Target, a phasin domain-containing protein from Rhodobacterales: MAKQNTQSAANDIQNLFNAQGVQDAFKTWATMNERMATIFVDAGTRATDIASDTTKEALWNMRELTQTRDDVSEYGNAYTDFMKKQTELLQRAVQSYSAETQKVGSEAAELTSKAGEEISSKVTTAAEGAAQKVQSAAKKAA

Starting design, a 78-residue minibinder: LEGLKRIIESYERMEEATKERIAEKKRQIAEVDDGDIAGKIILELQLIGENMSLAMILNVLMNLNFRYTILSAIESHN

This is the structural model for those sequences.
Amino acid sequence: MAKQNTQSAANDIQNLFNAQGVQDAFKTWATMNERMATIFVDAGTRATDIASDTTKEALWNMRELTQTRDDVSEYGNAYTDFMKKQTELLQRAVQSYSAETQKVGSEAAELTSKAGEEISSKVTTAAEGAAQKVQSAAKKAA
Amino acid sequence: LEGLKRIIESYERMEEATKERIAEKKRQIAEVDDGDIAGKIILELQLIGENMSLAMILNVLMNLNFRYTILSAIESHN
Repeated sequence: MAKQNTQSAANDIQNLFNAQGVQDAFKTWATMNERMATIFVDAGTRATDIASDTTKEALWNMRELTQTRDDVSEYGNAYTDFMKKQTELLQRAVQSYSAETQKVGSEAAELTSKAGEEISSKVTTAAEGAAQKVQSAAKKAA
Repeated sequence: LEGLKRIIESYERMEEATKERIAEKKRQIAEVDDGDIAGKIILELQLIGENMSLAMILNVLMNLNFRYTILSAIESHN
């Protein structure tokens, strides 16, 4: 019966596909996973820089607040100026973090779309290659 | 494989909902008064959270889609 030859050839396709196609798809996935990790690591590094710069400016503003003044009335103005600077600093820091997370979201979306496309293509190519080998083997066995 | 498909669809729904909230927050930020500093900060903090959620959902979907693609190809050959 033709089913026995077809079933043996189909088992050969399945074995080749499982070994070769899975390895190729896994390597592609590993590459895309590395790119995703890089996106998050780069964002974390920039967030650390924002935190460091923000902290340094906050400390500088605190030192400025504590400077000795000639007139007692100037201390009220110093406090108001300090609060304004710290508020503006917080606003800038939050805006900087927001920009970084928006970039992460955009890059993650682009990578996820490309990864799906590339992995699907590699799996299709592997399946087609395995089918071609089975067809050649069937001819040889005939 | 049907269980994996249902999980993927759940994450796709979360992705879409998160994108809608991001778009809404961006509109609100564009409309907030320049003198409303606290309002700007609150909206930007909420936008940070939504963009982080979106990135995490997309990372999960990338991995789930990989598993689904492999399992589907294996099943179609059996």

The site is a long helical surface that includes target Trp29, Met32, Met36 and Phe40 and a stretch from Thr87 to Val123. The binder's second helix lies along it and supplies nearly all the contacts. All structures and binding effects here are computed estimates that only experiment could confirm. Each mutant is compared with the parent, the best design up to that point.

## Mutant 1: position 55

Changing alanine 55 to glutamate gives a mutant that ranks far lower, with no reliable predicted complex. Binder Ala55 rests against target Phe40, and a longer, charged side chain probably fits poorly beside that nonpolar ring.

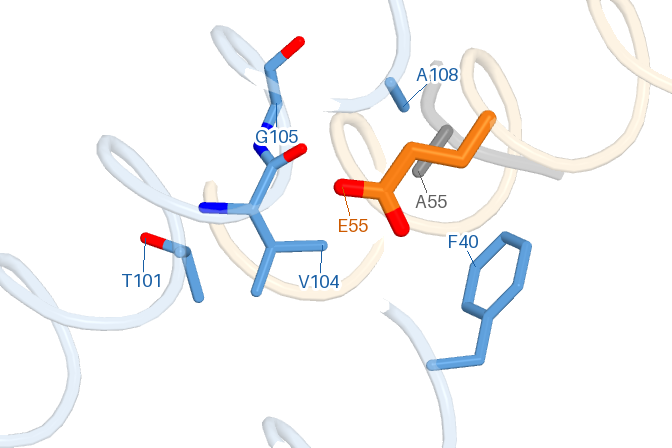
Alanine 55 to glutamate near target Phe40, Thr101 and Val104, with the old side chain gray, the new one orange and target residues blue. Dashes in these pictures mark polar contacts in a single prediction; the text counts only contacts that most of the models share.

## Mutant 2: position 77

With histidine 77 changed to isoleucine, the design ranks higher. The histidine only grazes target Gln14 and Ala127, whereas isoleucine packs against Phe17 and Ala127, and binder Thr69 now meets target Ser120. A branched hydrocarbon plausibly suits these nonpolar partners better. This mutant becomes the parent.

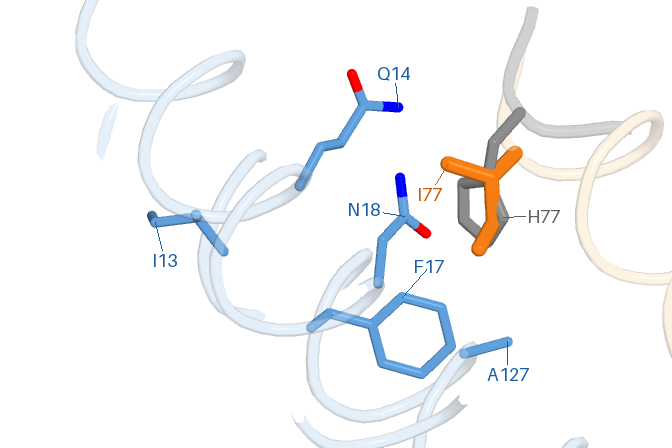
Histidine 77 to isoleucine near target Gln14, Phe17 and Ala127.

## Mutant 3: position 26

Lysine 26 to phenylalanine ranks far lower, and its placement on the target is uncertain. Binder Lys26, on the first helix, only brushes target Gln102 in the parent, so the contacts do not explain so large a drop.

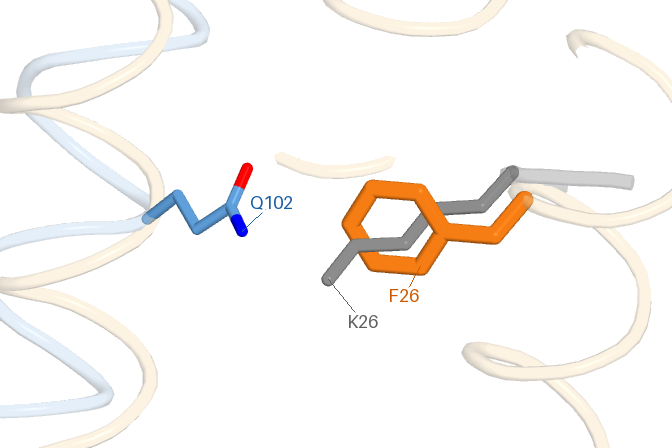
Lysine 26 to phenylalanine near target Gln102, with the mutant laid onto the parent's pose.

## Mutant 4: position 62

The change of methionine 62 to glutamine ranks far below the parent and yields no dependable binding arrangement. The methionine nestles among target Met32, Met36, Thr112 and Ala115. Glutamine has similar reach, but may carry its polar amide into surroundings with few hydrogen-bonding partners.

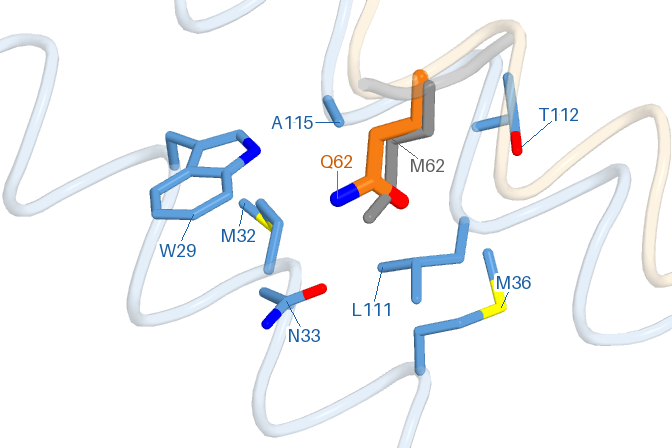
Methionine 62 to glutamine near target Met32, Met36, Thr112 and Ala115.

## Mutant 5: position 58

When leucine 58 changes to tryptophan, the mutant ranks far lower and cannot be placed with confidence. The leucine lies against target Ala108 and Ala109, with a backbone hydrogen bond to Thr112. Small alanines let helices approach closely, which probably leaves too little room for a rigid double ring.

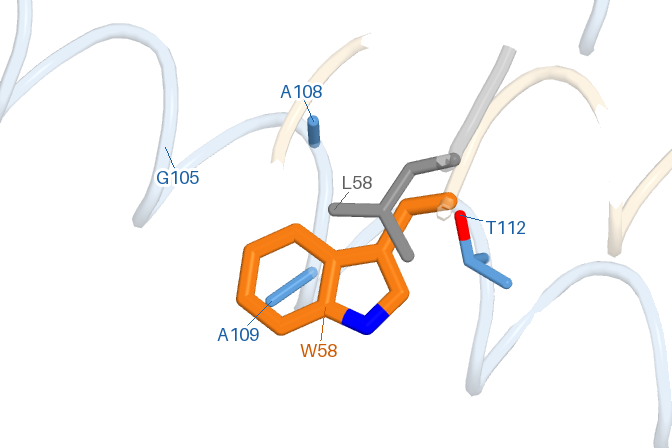
Leucine 58 to tryptophan near target Ala108, Ala109 and Thr112.

## Mutant 6: positions 26, 44 and 59

Together, lysine 26 to leucine, glutamate 44 to tyrosine and asparagine 59 to phenylalanine rank far lower, leaving the complex poorly defined. In the parent, Glu44 touches target Val94 and hydrogen-bonds to Ser98, Asn59 meets target Met36, and Lys26 skims target Gln102. Losing the glutamate's bond could matter, but no single change can be blamed.

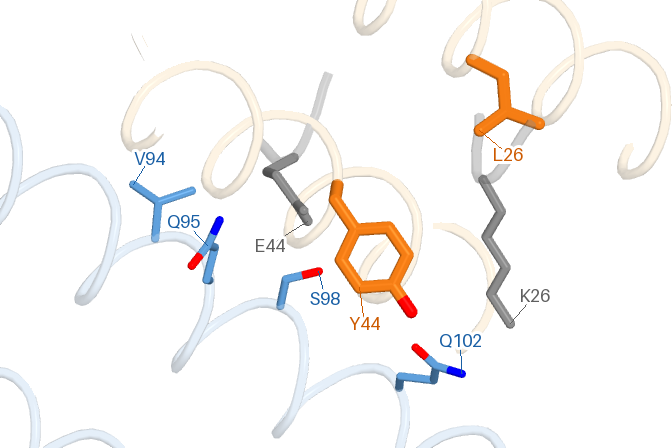
Glutamate 44 to tyrosine and lysine 26 to leucine near target Val94, Ser98 and Gln102, with the mutant laid onto the parent's pose.

## Mutant 7: position 48

Isoleucine 48 to leucine produces a design that ranks far lower, without a trustworthy model of binding. The isoleucine fits against target Tyr97, Ser98 and Thr101. Leucine is the same size but branches farther from the backbone, which suggests that shape matters here as well as hydrophobicity.

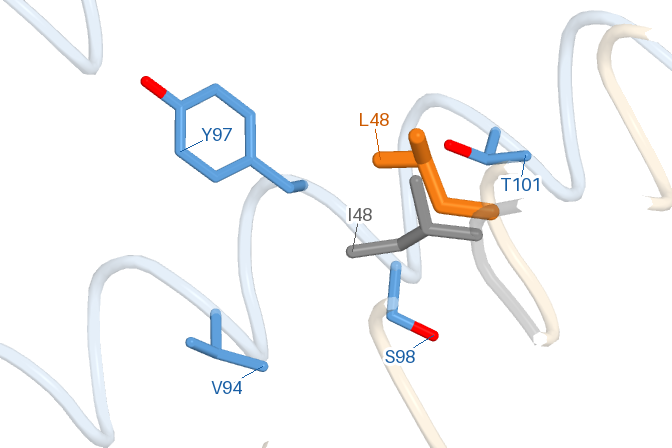
Isoleucine 48 to leucine near target Tyr97, Ser98 and Thr101.

## Mutant 8: positions 26, 44 and 55

A mutant combining lysine 26 to arginine, glutamate 44 to leucine and alanine 55 to glycine ranks far lower, and its docking is unresolved. Leucine cannot hydrogen-bond to target Ser98. Glycine removes the methyl group that touches target Phe40 and Val104, and tends to loosen helices. Arginine keeps the charge near target Gln102, but the three effects cannot be separated.

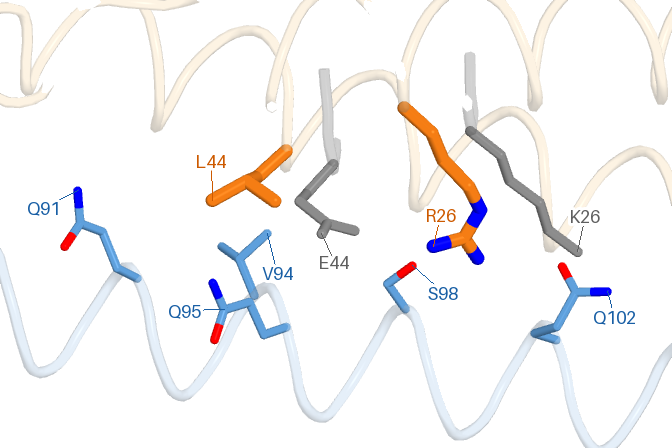
Glutamate 44 to leucine and lysine 26 to arginine near target Val94, Ser98 and Gln102.

## Mutant 9: position 51

Changing asparagine 51 to aspartate makes the design rank lower. Both side chains contact target Thr101 and Gln102, so the contacts alone give no explanation. Partly burying a charge may cost more than burying a neutral amide.

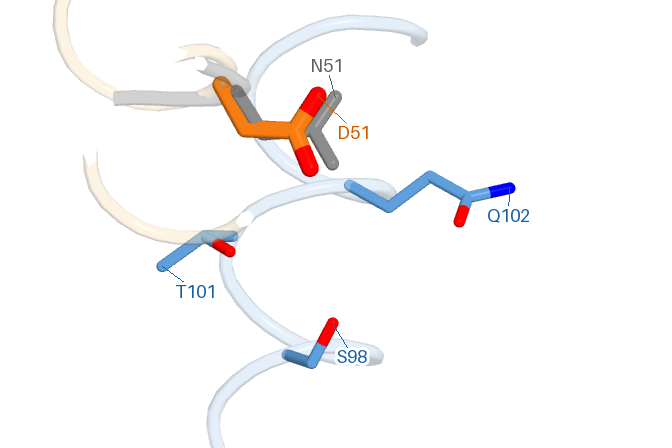
Asparagine 51 to aspartate near target Thr101 and Gln102.

## Mutant 10: position 66

Phenylalanine 66 to tryptophan ranks lower than the parent. The new ring keeps target Trp29 and Ile119 but loses Ala25, and binder Asn63 stops packing against target Trp29. The extra bulk appears to disturb the local fit.

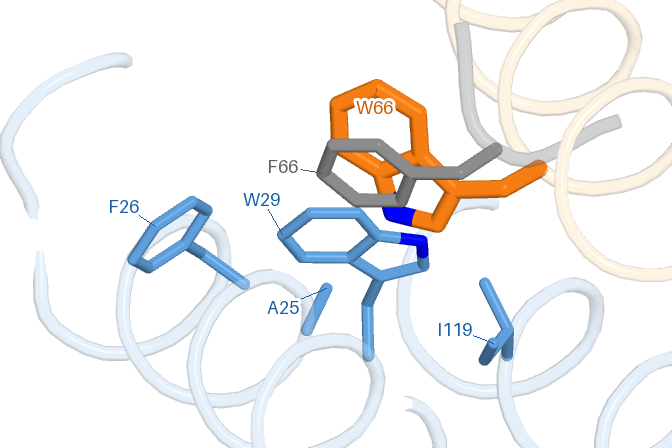
Phenylalanine 66 to tryptophan near target Ala25, Trp29 and Ile119.

## Mutant 11: position 59

With asparagine 59 changed to tryptophan, the mutant ranks higher. Asparagine touches only target Met36, while tryptophan covers Met36, Ala37 and Phe40 and hydrogen-bonds to Asn33. Its broad ring and NH group seem to suit a nonpolar patch with a polar edge.

Binder Met52 and Met56 also reach target Phe40, and binder Asn63 bonds to target Asn33. Packing is lost between binder Asn63 and target Trp29, and between binder Thr69 and target Ser120. This mutant, which retains Ile77, is the new parent.

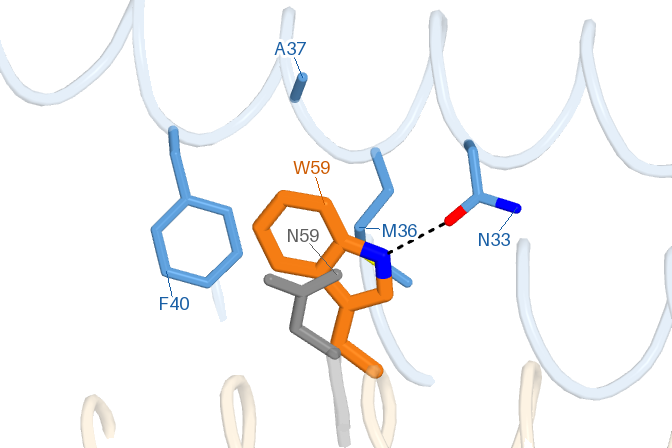
Asparagine 59 to tryptophan near target Asn33, Met36, Ala37 and Phe40.

## Mutant 12: positions 37, 58 and 62

Isoleucine 37 to proline, leucine 58 to alanine and methionine 62 to glutamine jointly rank far lower. Proline loses target Thr87 and scarcely reaches Gln91, alanine loses target Ala109, and glutamine loses target Asn33 and Met36. Binder Asn63 also gives up its bond to target Asn33, and new packing on target Ser98, Gln102 and Gly105 does not compensate. The glutamine is unfavorable alone in mutant 4, so the other changes cannot be judged individually.

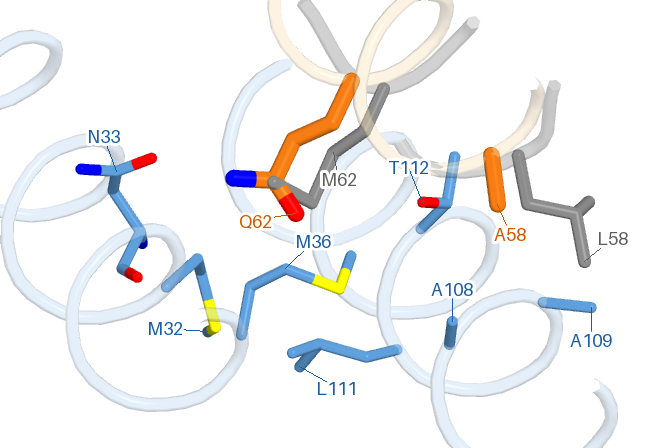
Methionine 62 to glutamine and leucine 58 to alanine near target Met32, Met36, Ala108 and Ala109.

## Mutant 13: position 62

Methionine 62 to threonine ranks about level with the parent, which is kept. Threonine retains target Met32 and Thr112 but misses Asn33, Met36 and Ala115. Elsewhere, binder Asn63 and Phe66 gain target Trp29 and Phe26, respectively, while binder Ala55 loses target Val104 and binder Leu58 loses its backbone bond. Methionine's full reach thus seems dispensable, and glutamine's difficulty may lie in its long, polar shape.

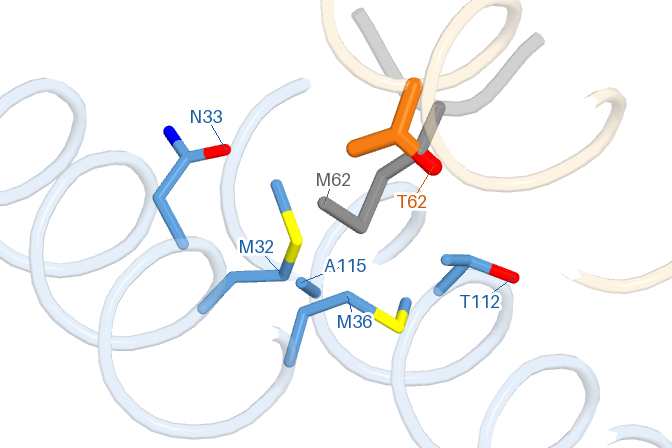
Methionine 62 to threonine near target Met32, Met36, Thr112 and Ala115.

## Mutant 14: positions 49, 56 and 58

Combining glycine 49 to phenylalanine, methionine 56 to phenylalanine and leucine 58 to methionine leaves the rank essentially unchanged. Binder position 49 has no lasting target contact either way, and Phe56 takes over the packing on target Phe40. Binder Met58 keeps leucine's contacts and adds packing on target Thr112. The parent stays.

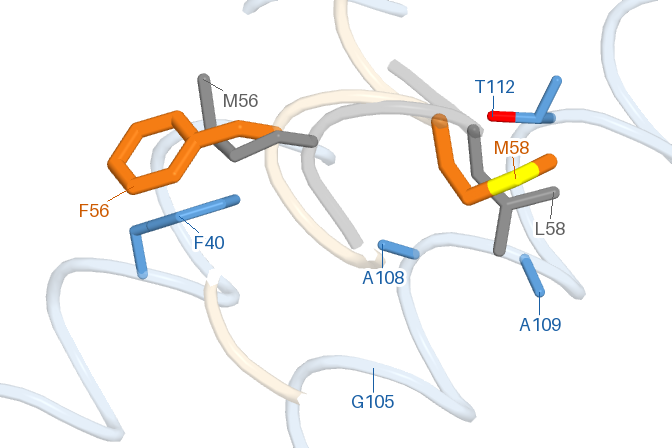
Leucine 58 to methionine and methionine 56 to phenylalanine near target Phe40, Ala108 and Thr112.

## Mutant 15: positions 56, 58 and 60

Methionine 56 to phenylalanine, leucine 58 to methionine and valine 60 to alanine together rank higher. Binder Phe56 again meets target Phe40, and flexible Met58 spans target Ala108, Ala109 and Thr112. Position 60 makes no consistent target contact before or after.

This design differs from mutant 14 only in having Gly49 and Ala60, so the contacts do not explain the gap. Alanine may stabilize the helix better than valine, or Phe49 may mask a benefit. All three changes pass into the new parent.

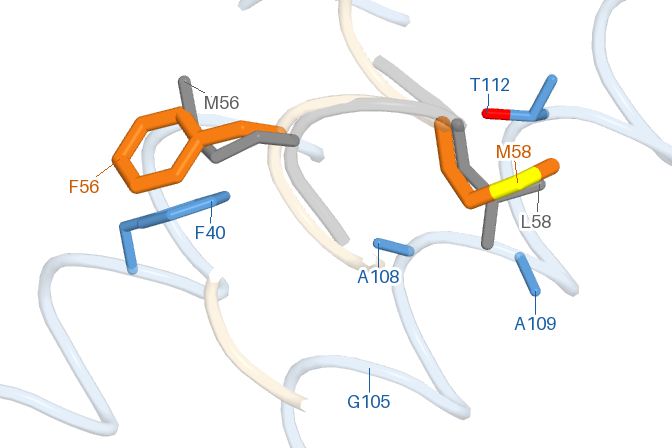
Leucine 58 to methionine and methionine 56 to phenylalanine near target Phe40, Ala109 and Thr112.

## Mutant 16: position 40

After lysine 40 changes to leucine, the design ranks lower, and the parent is retained. The lysine lightly touches target Gln91, while leucine finds no stable partner. So faint a contact explains little, though an exposed position may prefer a charged side chain.

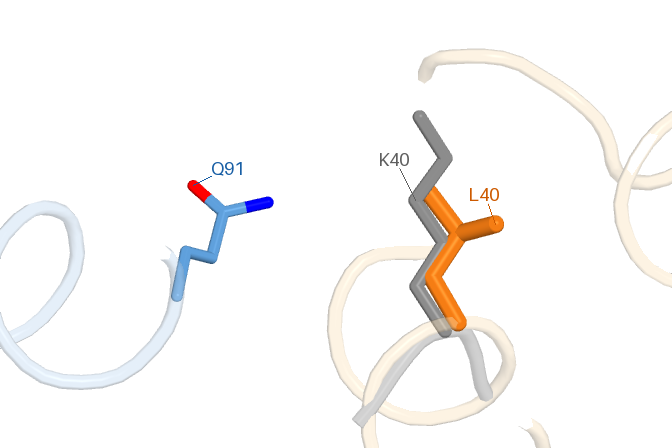
Lysine 40 to leucine near target Gln91.

## The resulting design

The best design is mutant 15, which carries Phe56, Met58, Trp59, Ala60 and Ile77. It ranks far higher than the starting design, with a confidently predicted interface.

Final sequence: LEGLKRIIESYERMEEATKERIAEKKRQIAEVDDGDIAGKIILELQLIGENMSLAFIMWALMNLNFRYTILSAIESIN

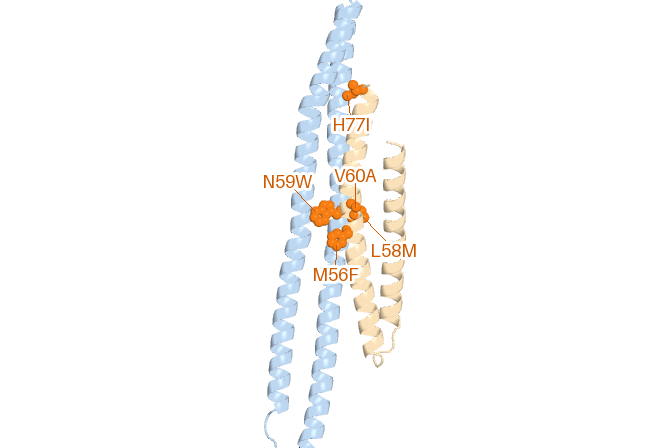
The final complex, with the target pale blue, the binder pale orange and side chains that differ from the start as orange spheres.

The predictions favor a long helix with a largely nonpolar face. At one end, binder Ile37, Ile41, Leu45 and Ile48 follow the target from Thr87 to Thr101, beside the hydrogen bond from binder Glu44 to target Ser98. In the middle, binder Met52, Ala55, Phe56 and Trp59 gather around target Phe40, with the tryptophan also bonding to target Asn33. Binder position 58 suits leucine or methionine, and position 62 accepts methionine or threonine. Farther along, binder Asn63 and Phe66 engage target Trp29, and nonpolar Ile77 covers target Phe17.

The predictions disfavor negative charge at binder positions 51 and 55, tryptophan at 58 and 66, glutamine at 62 and leucine at 48. They also favor lysine over phenylalanine at 26 and over leucine at 40. Added hydrophobic bulk appears most useful where the target offers both room and a matching surface, as it does opposite binder position 59.